The starting design was a nanobody modelled against a Pvc16 N-terminal domain-containing protein, with its CDR3 loop lying across a surface of helix, strand and loops.

Target sequence: MKTAIRDCSGSLRALIERELQDDVDLSPYFDPFDPSPDAIGTMIVTLNNPEELAETDHEGVSLWLYLVERDAETLNQPPRRIARDRLLRRPLPLRLHYLVTPQVNHKTREQAGELEQLILGKVLQLFHDEASLSGARLVNTLSGQPLEFFVRLEPLSLEQITRVWEALDRPYQLCVSYEVSVVPIDSAAEAAMIVPVDVSMPETGVARALEDA

Starting nanobody: QVQLQESGGGLVQAGGSLRLSCAASGRPVSRQNVGWFRQAPGKEREFVATVKGSDGSTVYADFVKGRFTLSRDNAKNMVYLQMNSLKPEDTAVYYCGAGSPYYDDFEPAYINYWGQGTQVTVSS

Folding the sequences together gives this model.
């Protein structure tokens, strides 16, 4: 599906928002419907990058898709038979890289840095406790699909993260990077002939090549 | 905690008009983004129009500009969608949706609460 990237991002955004809204310590900041007398719930979770969020008067979390790459691990897997008559409709397997950046106004809030650390800690806790995106966590065109994406915290070096922040033209801020894999982009092409494979068949056999015209 | 109930759907001839109503409970419509979305069979739910809780402004999708008018009655806690010059391609289930007033994105993933939907069918 050409929508898979957009809706993976939307699924992550909605999940992070819900978890921050439901957290007892953070709901006064993220849930506009929190009943607490002092709760205002003005913080958002946005797909805008940290610079775009900073240009608004809003606070919260930037969930920025900053890199898309092909998943090299699936390139070495043997051909798979799809339930269709054709094998040439393999999806493009992607790894998506998201920069998660809390952003709290340091001029107007006491302990803004502590709040940023608490927000980030909750995001880390969320994906430590449940490292996948599937089922009810999927939105839009991904909803109801038998898909599961794995969410992994990436060990980016200071040099790597500095280069990401150079692209933003902003001073470095406390952030983490998550990889989401494997996000498939399906072919729009009509089903084509199955690629012939001449294989030796050991006793318990690997996939046999299908001959086409 | 927020409950939304749509009404006013039905069958109408092309070129006709309908007025959809959304009754909200639990929270004032003036403190939320409350708007209308639609979903045709086999298609994604798509944004139609919203009134923003942050500044009271209205936003319309391009495909309905000039044909639909959104209004809000704070005393009755109601949001209305006046649909004029209806076309067969407007046939869909119409949903009322409410979300945080602090977002400028109105895609369905930003909506926290949905109504049950009301069917609008426009015959040619």
């Amino acid at each position: 599906m050409k929508t898979a990237i957009r809706d993976c991002s939307g699924s992550l955004r909605a999940l992070i928002e819900r978890e921050l809204q439901d957290d007892v310590d953070l709901s006064p900041y993220f849930d506009p419907f929190d009943p607490s007398p002092d709760a205002i719930g003005t913080m958002i979770v946005t797909l805008n990058n940290p610079e775009e969020l900073a240009e608004t008067d809003h606070e919260g979390v930037s969930l920025w898709l900053y890199l898309v790459e092909r998943d090299a691990e699936t390139l070495n897997q043997p051909p798979r038979r799809i339930a269709r008559d054709r094998l040439l409709r393999r999806p493009l397997p992607l790894r998506l890289h998201y920069l998660v950046t809390p952003q709290v106004n340091h001029k107007t809030r006491e302990q803004a840095g502590e709040l940023e650390q608490l927000i980030l800690g909750k995001v880390l806790q969320l994906f430590h406790d449940e490292a996948s995106l599937s089922g009810a966590r999927l939105v839009n065109t991904l909803s109801g699909q038998p898909l599961e994406f794995f969410v992994r915290l990436e060990p980016l070096s200071l040099e790597q993260i500095t280069r990401v922040w150079e692209a933003l033209d902003r001073p470095y801020q406390l952030c983490v990077s998550y990889e989401v894999s494997v996000v498939p982009i399906d072919s729009a092409a009509e089903a084509a002939m199955i690629v012939p494979v001449d294989v030796s068949m050991p006793e318990t056999g690997v996939a046999r090549a299908l001959e086409d015209a | 905690q927020v409950q939304l109930q749509e009404s006013g759907g039905g069958l109408v001839q092309a070129g006709g008009s309908l007025r959809l109503s959304c009754a909200a409970s639990g929270r004032p419509v003036s403190r939320q983004n409350v708007g209308w979305f639609r979903q045709a069979p086999g298609k994604e739910r798509e944004f139609v129009a919203t009134v923003k809780g942050s500044d009271g402004s209205t936003v319309y999708a391009d495909f309905v500009k000039g044909r639909f008018t959104l209004s809000r009655d704070n005393a009755k806690n109601m949001v209305y969608l006046q649909m004029n010059s209806l076309k067969p391609e407007d046939t869909a289930v119409y949903y009322c949706g409410a979300g945080s007033p602090y977002y400028d994105d109105f895609e369905p993933a930003y909506i926290n609460y949905w109504g049950q939907g009301t069917q609008v069918t426009v015959s040619s």

Numbering is sequential along each chain and follows no antibody scheme. Binder V2, R27, Q32 and Y113 gathered around target F33, while binder S100, P101 and Y102 rested on target P32. Binder Y103 hydrogen-bonded to target R13, E17 and the V45 backbone, and the binder's framework residue E44 formed a salt bridge with target R6. All structures and binding outcomes here are computational estimates, and none has been measured.

## Candidate 1

With P28S + A109S, the modelled interface improved greatly, making this the current lead. Binder S109 kept alanine's backbone hydrogen bond to target R13 and added packing against target V139. Binder position 28 had no stable contact in either form, but its CDR1 neighbours R27 and Q32 gained contacts with target P35 and P32, respectively. Either change could account for the gain.

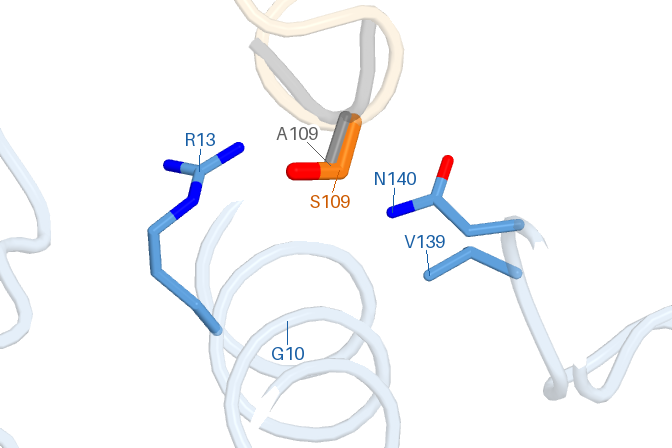
A109S beside target R13 and V139, with the old side chain gray, the new one orange and target residues blue. These views use one predicted model apiece and draw its polar contacts as dashes; some don't hold up in repeat predictions, and the text doesn't count them.

## Candidate 2

A98F + N112Y brought a large predicted loss. In the current lead, both binder residues lay against target F33, and N112 also hydrogen-bonded to target Q21. The candidate could not be placed reliably, so crowding by the larger rings is only a possible explanation.

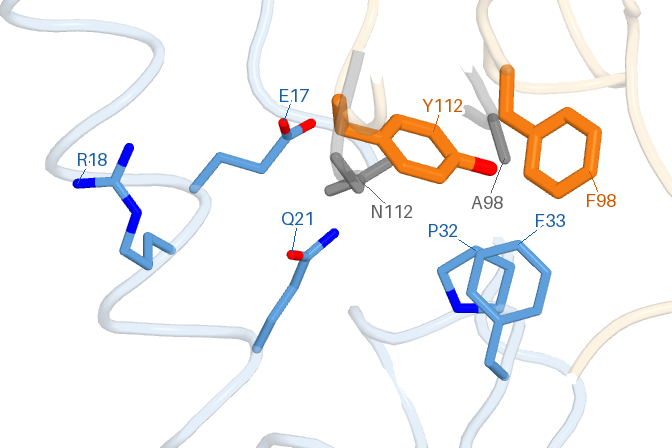
A98F + N112Y near target Q21, P32 and F33.

## Candidate 3

D105E + P108A was predicted to bind better and became the current lead. Binder position 105 made no lasting contact before or after, and position 108 still only grazed target N140. The contacts do not explain the gain, although removing a proline may have relaxed CDR3.

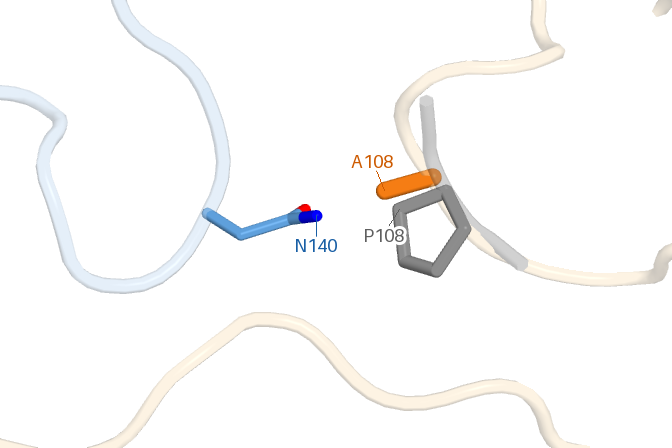
P108A beside target N140.

## Candidate 4

The predicted effect of R31L + N112L was strongly negative. Binder L112 packed against target Q21, P32 and F33, but its hydrocarbon side chain could not replace asparagine's hydrogen bond to Q21. Binder position 31 remained without steady contact, while its neighbour Q32 lost hold of target P32 and F33. Either loss may have outweighed the added packing.

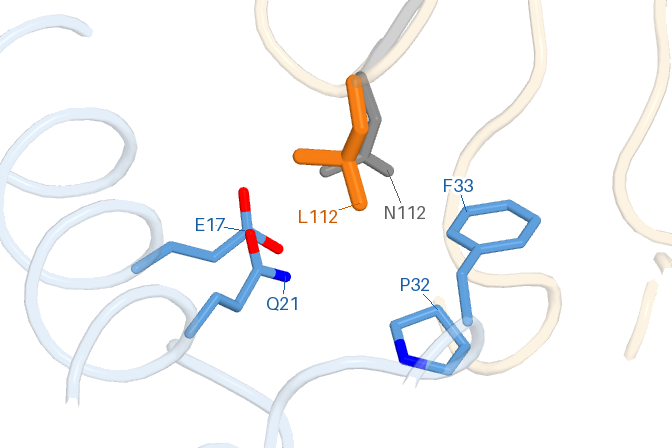
N112L among target Q21, P32 and F33.

## Candidate 5

The modelled interface deteriorated sharply with Q32M + S100D. Binder Q32 had hydrogen-bonded to the backbone of target P32 and touched both P32 and F33, with binder S100 also against that proline. No dependable arrangement emerged. A charged aspartate may be poorly suited to this nonpolar patch.

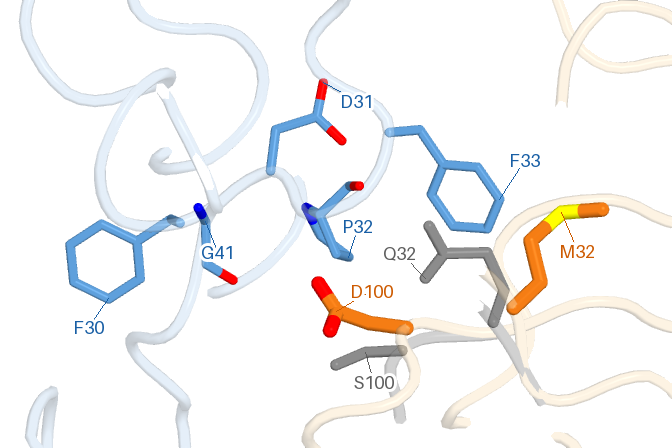
Q32M + S100D laid onto the earlier design's pose, near target D31, P32 and F33.

## Candidate 6

S100Y + S109V was predicted to bind far worse. The two binder serines had contacted target P32 and V139, respectively, and S109 also bonded through its backbone to target R13. Bulkier side chains may not fit these sites, but the model was too uncertain to show new contacts.

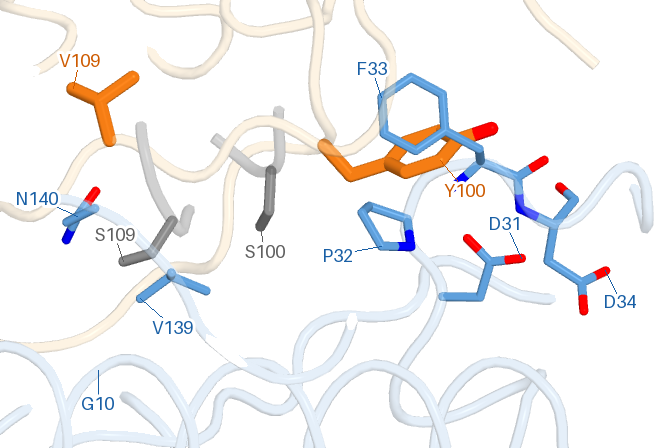
S100Y + S109V laid onto the earlier design's pose, near target P32, F33 and V139.

## Candidate 7

Y102G + Y113F produced a large predicted loss. Binder Y102 had covered target G41, T42 and H58, whereas glycine only brushed target I44 and H58. Binder F113 still met target F33, so removal of the ring at 102 seems the likelier cause. Binder E107 also lost its hydrogen bond to target N140.

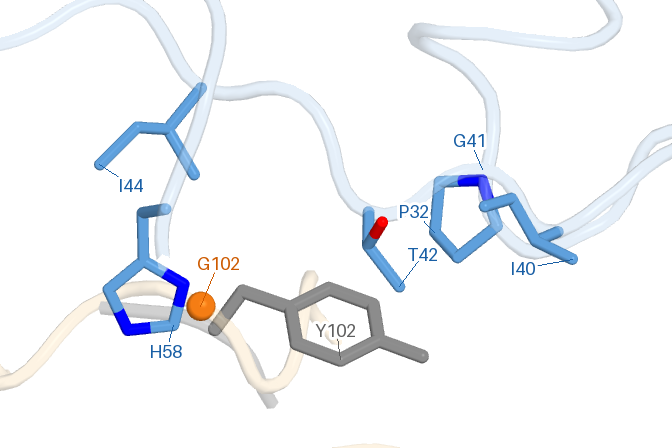
Y102G facing target G41, T42 and H58.

## Candidate 8

R31K + Q32I had a positive predicted effect, and both changes entered the current lead. Binder I32 kept packing against target F33 but gave up glutamine's hydrogen bond to the target P32 backbone. Binder R27 now bonded to that backbone instead of target F33's, and binder N112 gained a hydrogen bond to target E17. A nonpolar side chain plausibly suits the neighbouring phenyl ring, though binder K31 may have contributed without any steady contact.

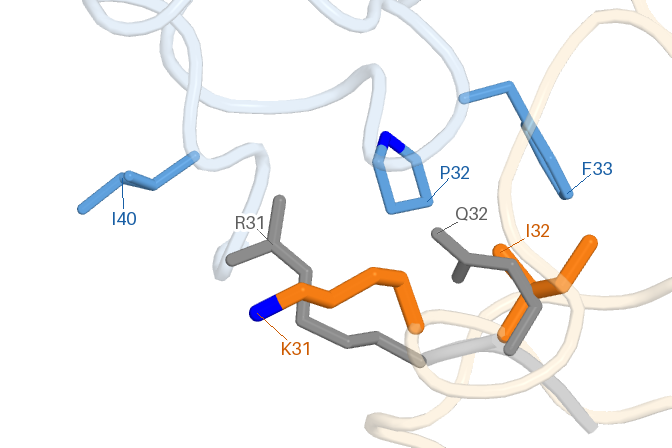
R31K + Q32I near target P32, F33 and I40.

## Candidate 9

With Y102R + Y103R, the nanobody was predicted to bind much worse. Its tyrosines had together covered target G41, T42, I44, V45 and H58, and Y103 had hydrogen-bonded to target R13 and E17. The candidate had no reliable placement. Lost aromatic packing and added positive charge near target R13 are both plausible causes.

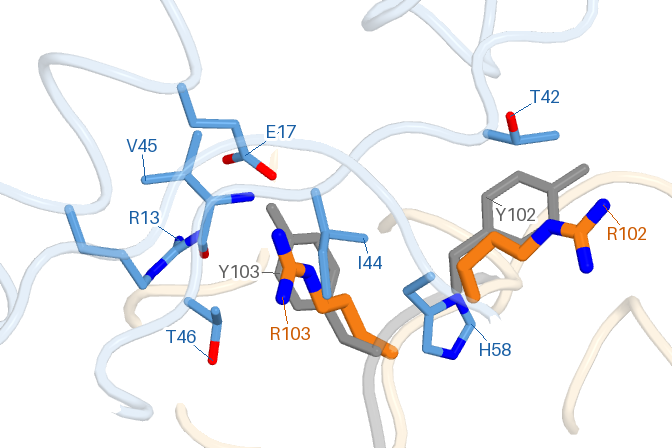
Y102R + Y103R laid onto the earlier design's pose, near target R13, E17, I44 and H58.

## Candidate 10

The modelled interface deteriorated with G99L + Y103T. Binder T103 merely grazed target I44, losing tyrosine's hydrogen bonds to target R13, E17 and V45. Binder position 99 hardly touched target F33 in either form. Threonine has a hydroxyl too, but is probably too short to deliver it to the same partners.

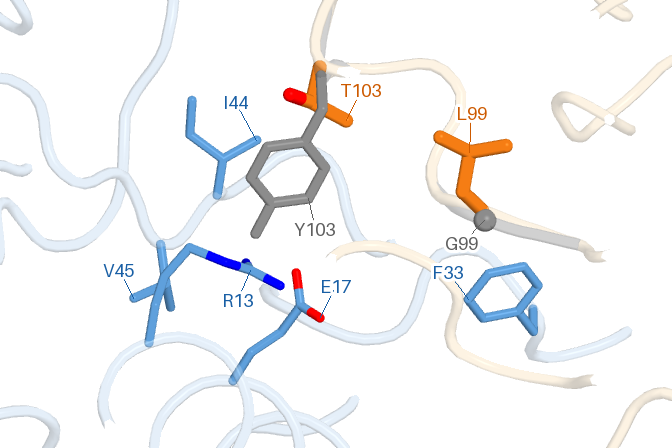
G99L + Y103T with target R13, E17, F33 and I44.

## Candidate 11

G99H + I111V left predicted binding about the same, and the current lead was retained. Binder H99 only skimmed target F33, as glycine had, and position 111 remained without stable contact. Both side chains apparently played little part in recognition.

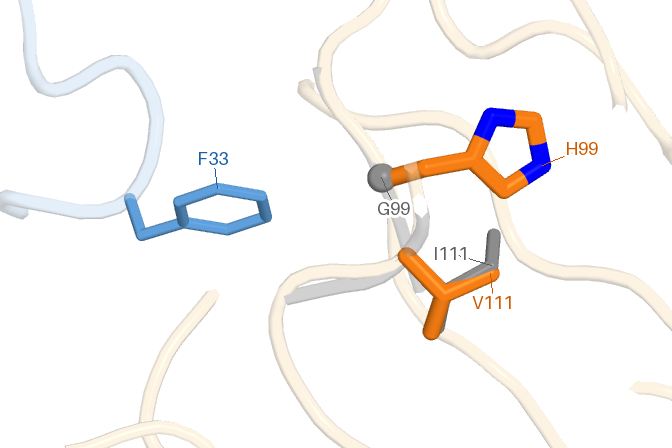
G99H + I111V with target F33.

## Candidate 12

The predicted effect of Y102G + Y113L was strongly negative. Binder G102 made a backbone hydrogen bond to target H58 but lost the ring's packing, while binder L113 still contacted target F33. The salt bridge from binder E44 to target R6 also disappeared. This second loss with Y102G pointed to the ring's importance, though the change was never tested alone.

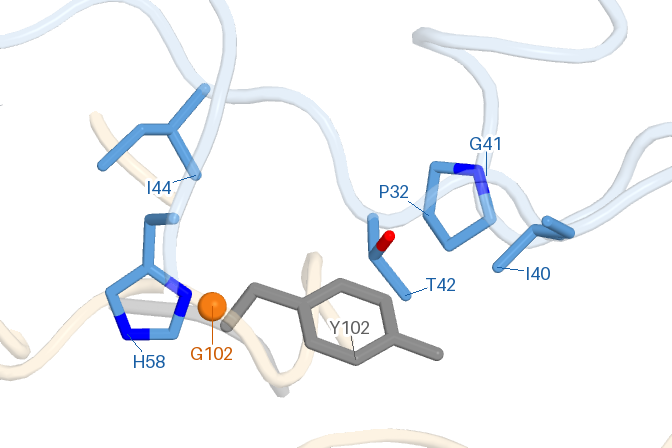
Y102G near target G41, T42, I44 and H58.

## Candidate 13

A98F + P101Y led to a large predicted loss. Binder P101 had rested on target P32, and binder A98 had only lightly touched target F33. The new contacts could not be established. The rings may have been too bulky, or CDR3 may have needed proline's restricted backbone.

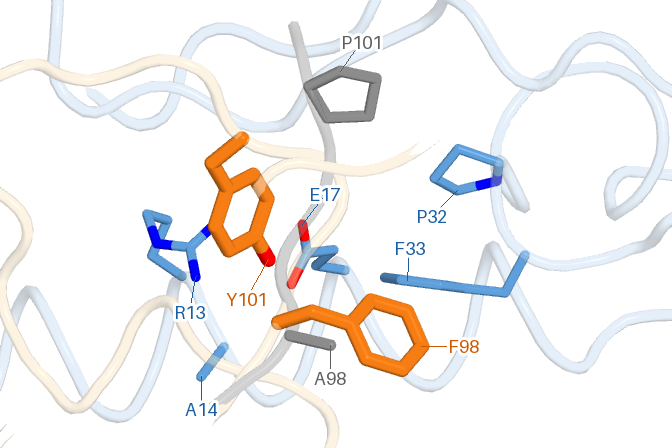
A98F + P101Y laid onto the earlier design's pose, near target E17, P32 and F33.

## Candidate 14

I32L + P101T was predicted to bind far worse. The original binder residues had packed against target F33 and P32, respectively, and their replacements yielded no trustworthy arrangement. Loss of binder P101 was again a suspect, although leucine's different branching could also have mattered.

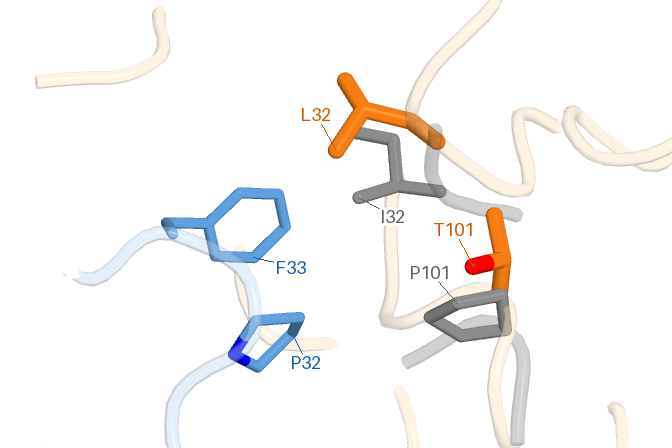
I32L + P101T beside target P32 and F33.

## Candidate 15

With Y103M + I111V, the modelled interface deteriorated greatly. Binder M103 kept packing against target I44 but made none of tyrosine's hydrogen bonds. Binder V111 had no stable contact and had been tolerated in candidate 11, which suggests that nonpolar contact alone was insufficient at 103.

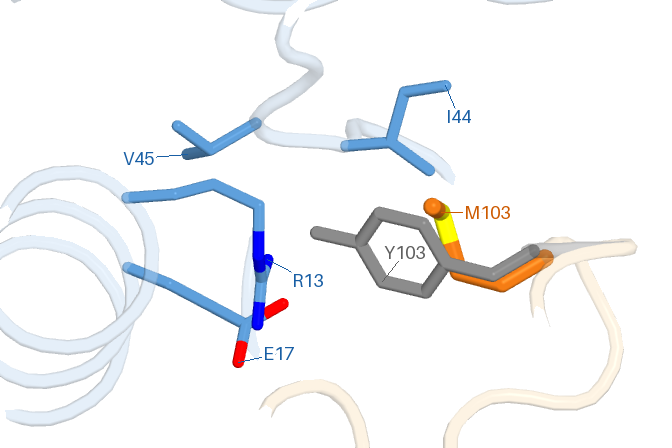
Y103M among target R13, E17, I44 and V45.

## Candidate 16

Y110R + Y113S had a strongly negative predicted effect. Binder Y110 had lain against target R13, and binder Y113 against target F33. The candidate's placement was uncertain, but arginine may have repelled target R13, and serine would offer target F33 little surface.

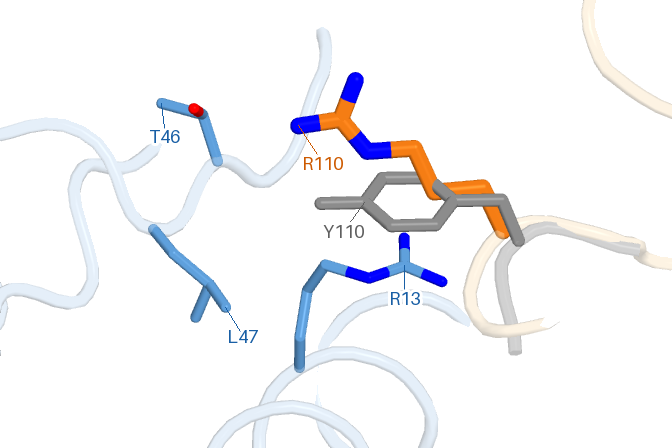
Y110R near target R13, T46 and L47.

## Candidate 17

Y103W + N112D gave a large predicted loss. Both original binder residues had hydrogen-bonded to target E17, and N112 also to target Q21. No reliable complex emerged. Tryptophan is larger and lacks tyrosine's hydroxyl, while aspartate would bring like charge near target E17, so either could have disrupted this network.

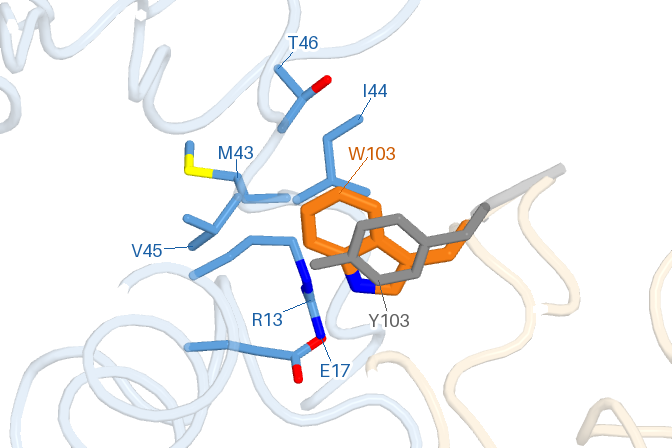
Y103W laid onto the earlier design's pose, near target R13, E17, I44 and V45.

## The final design

Candidate 8 was the best overall, carrying P28S + R31K + Q32I + D105E + P108A + A109S. Its interface was modelled with confidence, and it was predicted to bind far better than the starting design.

Final sequence: QVQLQESGGGLVQAGGSLRLSCAASGRSVSKINVGWFRQAPGKEREFVATVKGSDGSTVYADFVKGRFTLSRDNAKNMVYLQMNSLKPEDTAVYYCGAGSPYYDEFEASYINYWGQGTQVTVSS

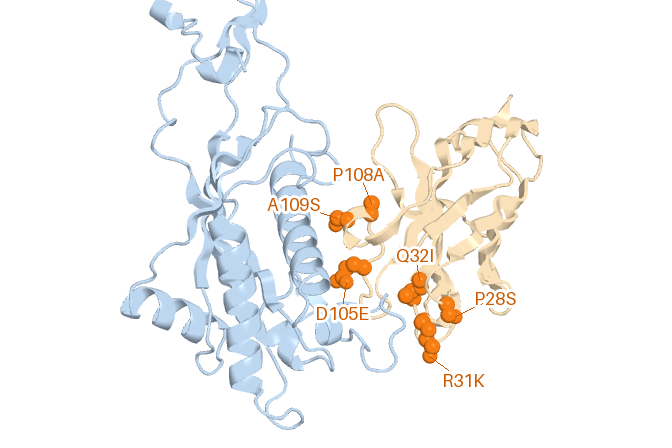
The final complex, with the target pale blue, the binder pale orange and side chains that differ from the start as orange spheres.

The predictions favor a binder that keeps its CDR3 tyrosines: Y102 to cover target G41, T42 and H58, and Y103 to combine packing on target I44 with hydrogen bonds to target R13, E17 and V45. Around target P32 and F33, they favor nonpolar contact from binder I32, P101 and Y113, with a neutral, polar N112 reaching target E17 and Q21. A small S109 and an aromatic Y110 on the binder appear to suit the site around target R13.

Because changes came in pairs, these individual preferences remain inferences. The predictions argue against added bulk at binder position 98, bulk or negative charge at 100, replacement of P101, loss of the contacting aromatic rings, and like charges beside target R13 or E17. The predicted gains came from modest changes around an intact CDR3 core.